Reading a minibinder interface, swap by swap

The starting design is a helical minibinder of 64 residues that lays its first two helices against a cytoplasmic protein from Bacillales. All structures and binding outcomes here come from computed models of the complex, not from measurements.

The target, possibly one domain of the full protein: MEYNQQVKNRLRRIEGQLKGVLSMMEQGKDCRDVVTQLSAARSAIDRTMGVIVSSNLEQCVRESLQHGEPTEGLVQEAVQLLVKSR

The starting binder: SESEAEDRNREPIESALRLARLVAEKKGESSKEKKASLRGFKILLRLLGSESAAEEVEEMIEEQ

Predicted complex (target, then binder):
Amino acid sequence: MEYNQQVKNRLRRIEGQLKGVLSMMEQGKDCRDVVTQLSAARSAIDRTMGVIVSSNLEQCVRESLQHGEPTEGLVQEAVQLLVKSR
Amino acid sequence: SESEAEDRNREPIESALRLARLVAEKKGESSKEKKASLRGFKILLRLLGSESAAEEVEEMIEEQ
């Protein structure tokens, strides 16, 4: 699968968030502040996974519809991927 | 809340709804095949946090 720049930029932003969390730890910040920022990074990862799965599904479903091929398996695979990532 | 989940997942939710409608409107496919795919989209939309979008897909299922 080819990944567009928007997805890669989301991941780069998450990388910066994690670096920020490490910096907070090194500065001895309160654990509630650290966990809050870490939770924000986890939410960003979840959103990125949703974008990746939906983008791939859209490409595959559109191709299958053009060729008269069944789409149930593609949708079920996307569902299973998100369930297992939780 | 559902409203908060829908805001966080707006792009995937809108994409999944668009795909479900394309499947529902596909000419020449059997009602049974369309329903199977649409049930998958309904589950997907619930996982993304939108019961309202899942209900839209349920309506598409009933129209087949």
């Amino acid at each position: 699968m080819e990944y567009n720049q928007q997805v890669k930029n989301r991941l780069r932003r998450i990388e910066g968030q994690l670096k920020g969390v490490l910096s907070m730890m090194e500065q001895g910040k309160d654990c509630r502040d650290v966990v809050t920022q870490l939770s924000a990074a986890r939410s960003a990862i979840d959103r990125t996974m949703g974008v990746i799965v939906s983008s791939n599904l859209e490409q595959c479903v559109r191709e299958s519809l053009q060729h008269g091929e069944p789409t149930e398996g593609l949708v079920q695979e996307a569902v299973q991927l998100l369930v297992k990532s939780r | 809340s559902e409203s908060e989940a829908e805001d966080r997942n707006r792009e995937p939710i809108e994409s999944a709804l668009r795909l479900a409608r394309l499947v529902a409107e596909k000419k020449g496919e059997s009602s049974k095949e369309k329903k199977a795919s649409l049930r998958g989209f309904k589950i997907l939309l619930r996982l993304l946090g939108s019961e309202s979008a899942a209900e839209e897909v349920e309506e598409m299922i009933e129209e087949q």

On binder helix 1, R8 rests on target R47, P12 on target G50 and V51, and L19 on target L57, E58 and V61, while S15 hydrogen bonds to target E58. Binder K26 reaches from the following loop to target L65. On binder helix 2, S37 hydrogen bonds to target T71 and E72, and F41, I43, L44 and L47 cover the target's V75, V79 and V83. Each trial alters the parent, meaning the best design so far, and swaps carry forward only when the variant is favored.

1. What does S37T, which adds a methyl group on binder helix 2, do to the design? It is disfavored by the calculation. Serine hydrogen bonds to target T71 and the backbone of target E72, whereas the threonine variant cannot be placed reliably. Threonine still has a hydroxyl, so its branch may be too bulky for this close approach.

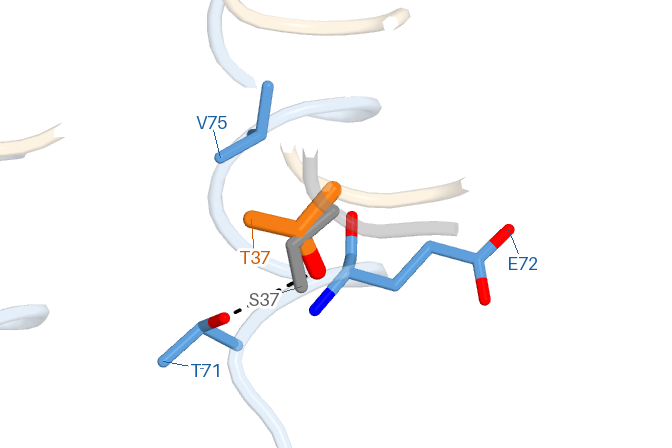
S37T beside target T71, E72 and V75, with the old side chain in gray, the new one in orange and target residues in blue. In every panel, a dashed line is a polar contact in that particular model; the text counts only contacts that most of the models share.

2. How does K26I+L47I, with isoleucine in both the loop and helix 2, compare with the parent? The calculation disfavors it. In the parent, K26 lies against target L65 and hydrogen bonds to its backbone, while L47 covers target V79 and V83. The variant has no dependable arrangement on the target, and neither swap can be blamed separately.

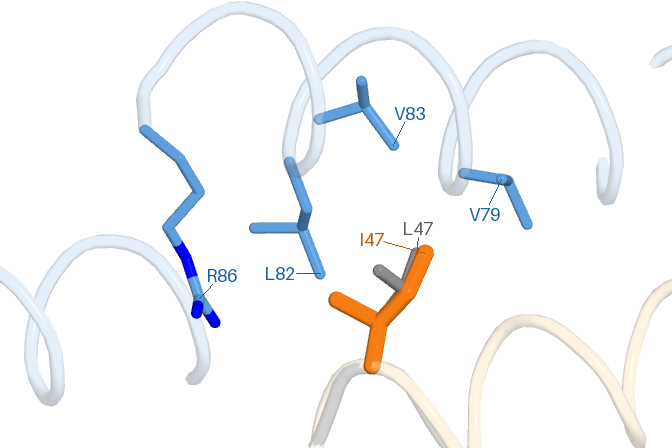
L47I, with the variant laid onto the parent's pose, near target V79, L82, V83 and R86.

3. What follows from removing a negative charge in the binder loop with E29Q? This swap is strongly favored, and the variant becomes the parent. Glutamate only grazes target L65 and E69, and glutamine does likewise while also brushing target P70. With so little change in packing, a plausible explanation is that the neutral amide relieves repulsion from target E69.

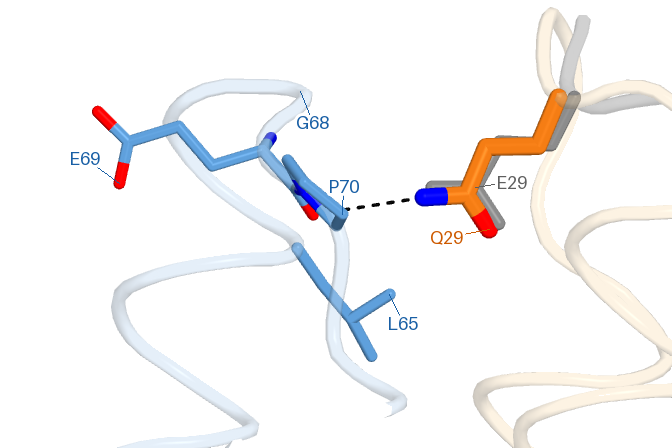
E29Q near target L65, G68, E69 and P70.

4. How does K26M, which keeps a long loop side chain but drops its charge, fare? It is strongly disfavored by the calculation. Methionine still rests on target L65 but cannot donate lysine's hydrogen bond to that residue's backbone. That is the visible difference, though it does not by itself establish the cause of so large a setback.

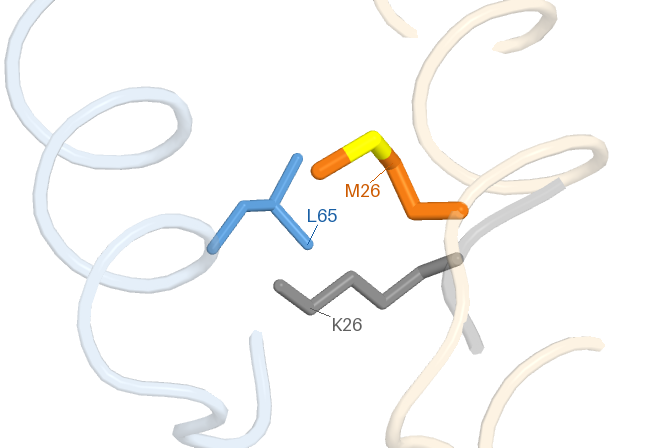
K26M beside target L65.

5. What about K26S+L45Q, which shortens that loop residue and makes a helix 2 position polar? The calculation favors the pair, and both swaps join E29Q in the parent. Serine only skims target L65 and also gives up the backbone hydrogen bond, so that bond is evidently dispensable here. Binder position 45 has no lasting target contact before or after. Elsewhere, binder Q29 gains a hydrogen bond to target T71, and binder R18 loses a salt bridge with target E58. The loop may settle better, but either swap could be responsible.

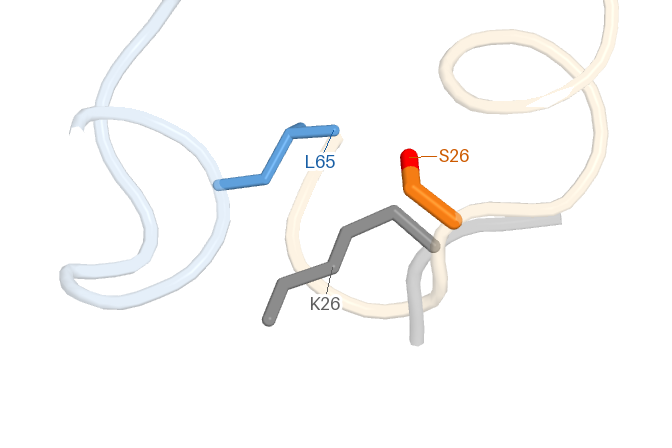
K26S beside target L65.

6. What happens when L19A+G40L takes bulk from helix 1 and adds it to helix 2? The combination is strongly disfavored. The parent's L19 contacts target L57, E58 and V61, and its G40 lies just within reach of target V75 and V79. No trustworthy complex emerges for the variant, so this trial alone cannot distinguish lost packing from new crowding.

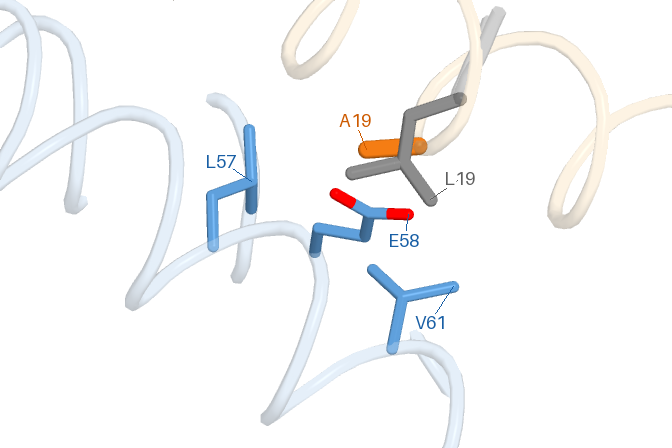
L19A with target L57, E58 and V61.

7. How does the design respond to a positive charge on helix 2, through L47K? The calculation strongly disfavors it. Lysine retains the contact with target V83 and the backbone hydrogen bond to target R86, but leaves target V79. Binder L48 picks up target L82 without making good the loss. A charged tip probably suits these nonpolar valines less well than leucine does.

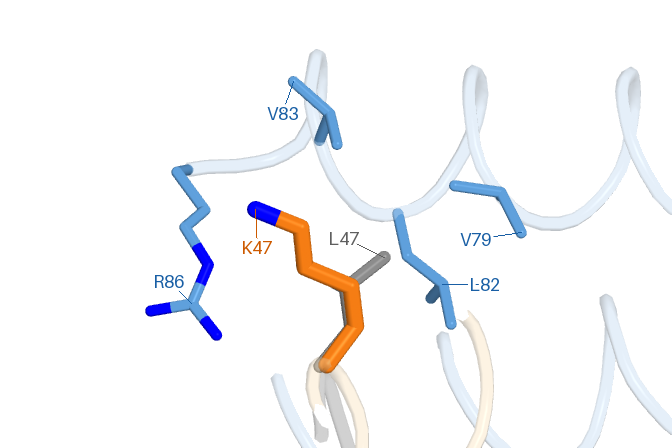
L47K among target V79, L82, V83 and R86.

8. Where does R8D+I43F, a charge reversal on helix 1 with an aromatic ring on helix 2, lead? It leads to a strongly disfavored variant. In the parent, R8 lies along target R47 and I43 meets target V79. The variant's placement is too uncertain to read contacts from. Aspartate may be too short or phenylalanine too large, but the pairing leaves that open.

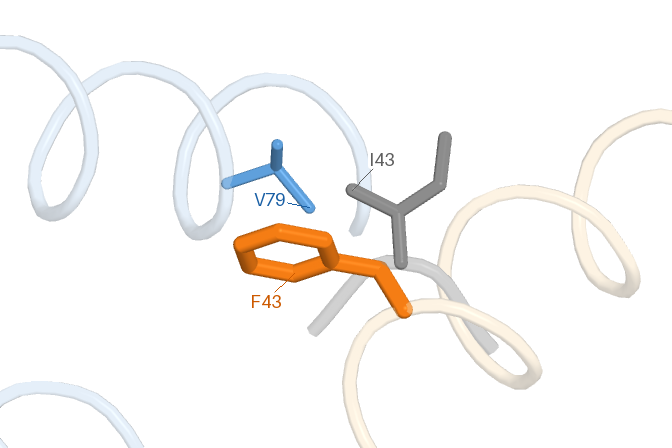
I43F near target V79, with the variant laid onto the parent's pose.

9. What is the effect of enlarging a ring on helix 2 with F41W? The swap is strongly disfavored by the calculation. Phenylalanine sits on target V75, and tryptophan extends to target L57 and V61 as well. Meanwhile, binder S37 trades its hydrogen bond to the backbone of target E72 for simple packing. The larger ring may disturb the seating of the helix, a reminder that touching more residues need not mean fitting better.

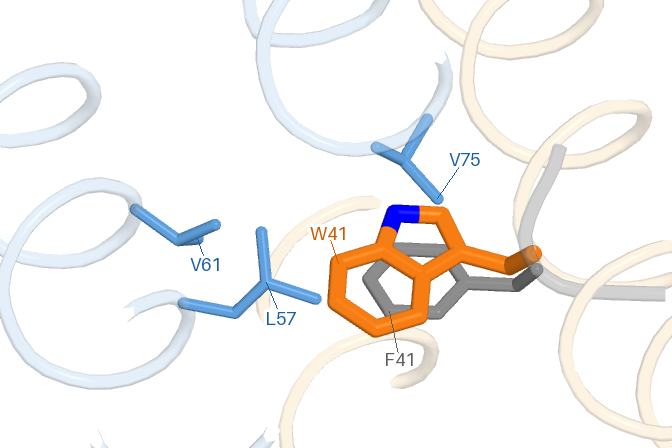
F41W with target L57, V61 and V75.

10. How does R8E+E63A, which alters charges on helices 1 and 3, turn out? The calculation is about indifferent, and the parent stays. Binder position 8 gives up its packing against target R47 and only brushes target R10, while position 63 has no steady contact in either form. Unless the swaps offset each other, the binder's arginine contributes little.

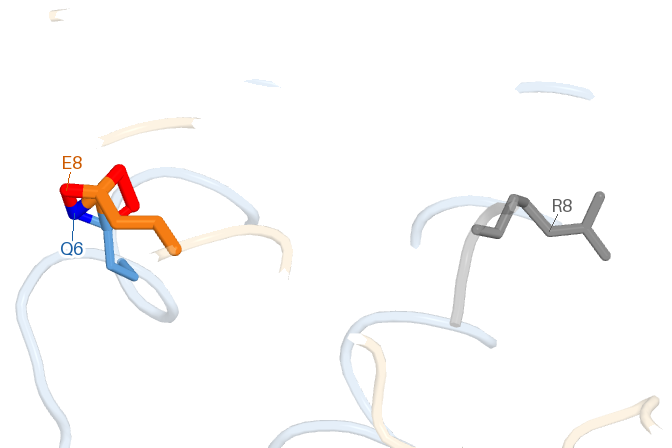
R8E near target Q6, with the old binder laid onto the new pose.

11. What comes of S26N, which puts an amide in place of a hydroxyl in the loop? It is strongly disfavored. Serine's light touch on target L65 disappears, the binder shifts, and its Q29 loses the hydrogen bond to target T71. This suggests that position 26 matters more for how the loop sits than for its own contacts.

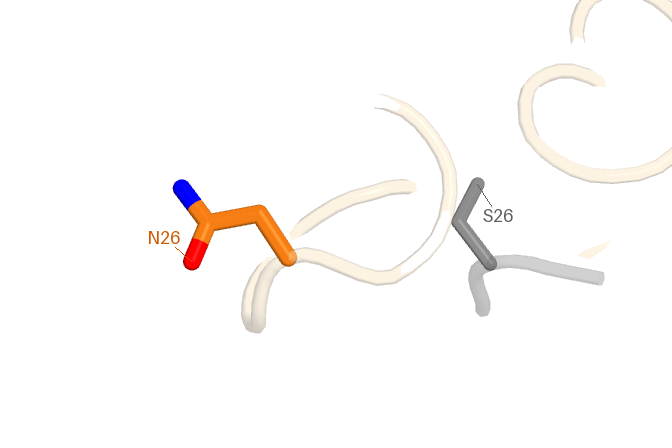
S26N, with the old binder laid onto the new pose and no target residue near enough to draw.

12. How does R8M+L47Y, with methionine on helix 1 and tyrosine on helix 2, rank? The pair is disfavored by the calculation. Methionine lies against target R47, as arginine does. Tyrosine hydrogen bonds to the backbone of target L82 and contacts target L82, V83 and R86, but lacks leucine's packing with target V79 and its backbone hydrogen bond to target R86. Most of the visible change is at binder position 47, although this trial does not isolate it.

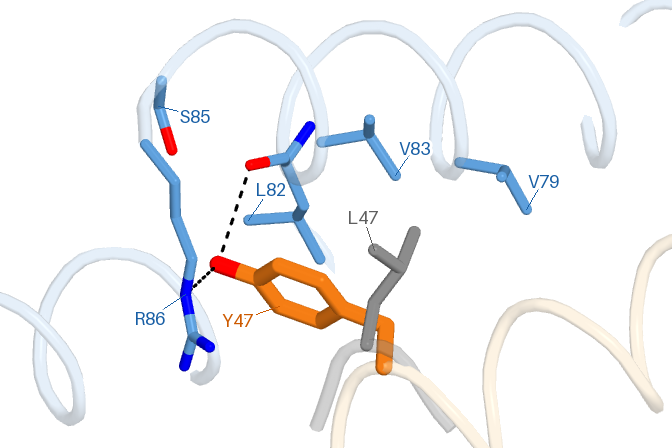
L47Y among target V79, L82, V83, S85 and R86.

13. And what does L47Y do on its own? The calculation strongly disfavors it. Tyrosine now leans on target L82 and R86, without leucine's packing against target V79 and V83. Like lysine, it leaves target V79, which may be part of their shared cost. The milder setback in the previous trial suggests that R8M cushions the tyrosine variant, though it says little about R8M alone.

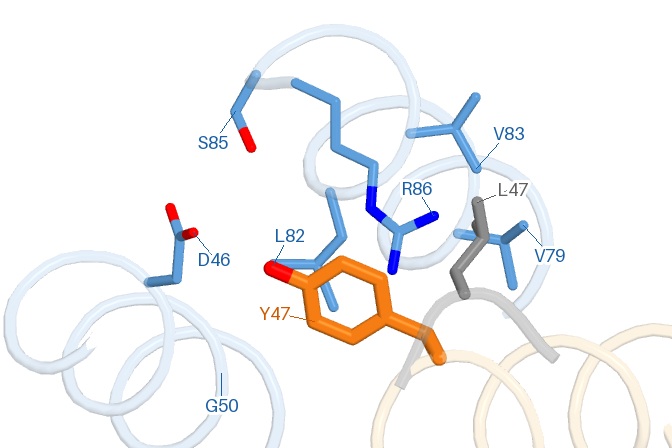
L47Y with target D46, G50, V79, L82, V83, S85 and R86.

14. What results from L22I+S37N, two chemically modest changes on helices 1 and 2? Together they are strongly disfavored. The parent's L22 rests on target R62, and its S37 nestles against target T71, hydrogen bonding to it and to the backbone of target E72. The variant finds no reliable placement. This echoes S37T and fits a tight space at binder position 37, but L22I may contribute too.

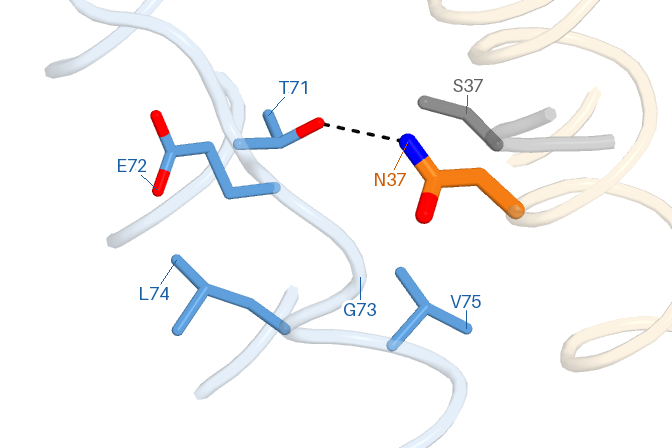
S37N beside target T71, E72, G73, L74 and V75.

15. How does L44V, a smaller nonpolar side chain on helix 2, compare? It is disfavored by the calculation. Leucine contacts target V79, whereas valine contacts target L82, which binder L47 now also reaches. Reduced cover of target V79 is a possible cause, as is valine's weaker preference for helices.

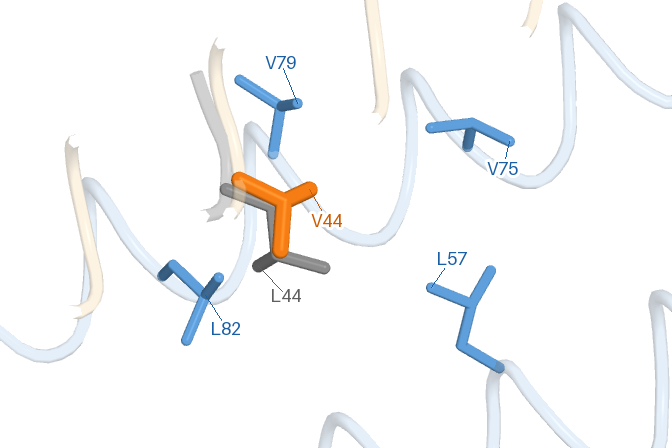
L44V with target L57, V75, V79 and L82.

16. What if F41L replaces the ring on helix 2 with an aliphatic side chain? The calculation disfavors the swap. Leucine still meets target V75, and binder R18 regains its salt bridge with target E58, but binder S37 loses its packing against target T71. Since tryptophan also alters the contacts of S37, phenylalanine may have the size that best seats this helix.

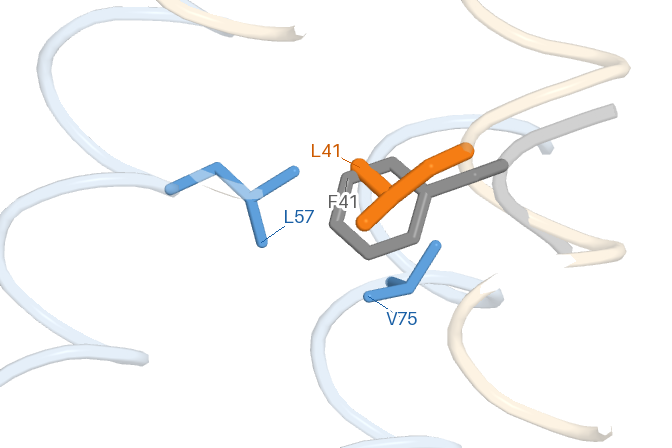
F41L near target L57 and V75.

17. What does L19A on helix 1 do as a single swap? It is favored by the calculation and enters the parent. Alanine lets go of target L57 but keeps target E58 and V61. Binder S15 gains packing and a hydrogen bond to the backbone at target S54, and binder R18 settles against target E58. The smaller side chain seems to let helix 1 draw closer. Trial 6 has the same parent, so its setback now points to G40L, alone or in combination.

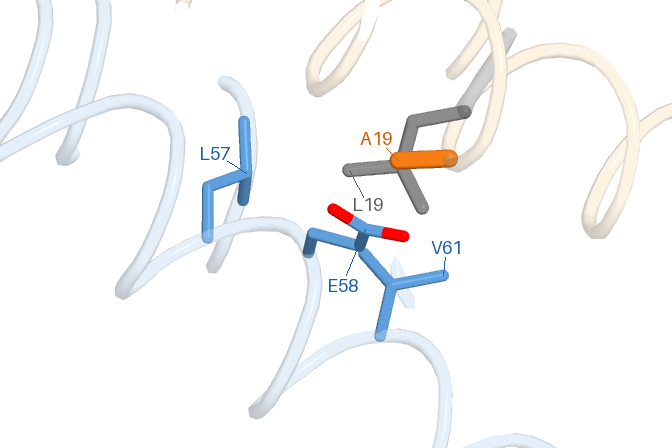
L19A beside target L57, E58 and V61.

18. How does N9I+G40I, with an isoleucine on each contacting helix, fare? It is strongly disfavored, and the parent stays. Binder N9 lies on target R47 and binder G40 grazes target V75 and V79, but the variant yields no credible arrangement. As with G40L, a large side chain may not fit where glycine faces the target, although the effect of N9I cannot be separated out.

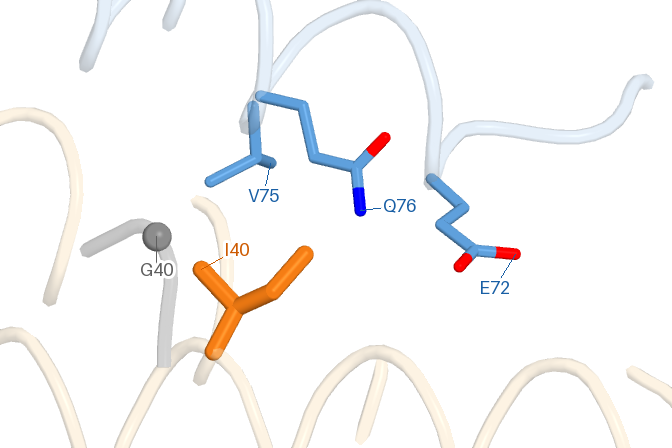
G40I near target E72, V75 and Q76.

The best design overall is the variant from trial 17, carrying L19A+K26S+E29Q+L45Q. The calculation strongly favors it over the start, and its interface is predicted with confidence.

Its sequence: SESEAEDRNREPIESALRAARLVAESKGQSSKEKKASLRGFKILQRLLGSESAAEEVEEMIEEQ

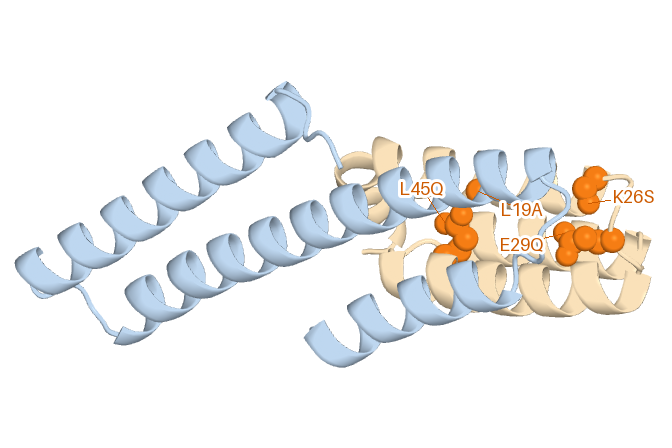
The whole final complex, with the target in pale blue, the binder in pale orange and the side chains that differ from the start as orange spheres.

Against this target, the predictions favor a closely fitted nonpolar face on binder helix 2. F41 covers target L57 and V75, I43 meets target V79, and L47 spans target V79, V83 and R86. Leucine is also preferred to valine at binder position 44. Binder S37 supplies a small hydroxyl side chain where the helix hydrogen bonds to target T71 and E72, and position 40 appears best left as glycine.

On helix 1, the predictions favor a small alanine at position 19, with S15 hydrogen bonding to target S54 and E58 and R18 forming a salt bridge with target E58. Binder P12 and L22 pack on either side, and position 8 seems more tolerant. In the loop, they favor neutral glutamine at 29 and serine at 26, the latter introduced only together with L45Q.

The predictions argue against a negative charge near target E69, methionine or asparagine at binder position 26, tryptophan or leucine at 41, and lysine or tyrosine at 47. Extra bulk at binder positions 37 and 40 is probably best avoided too, since both seem to leave little room between the helix and the target.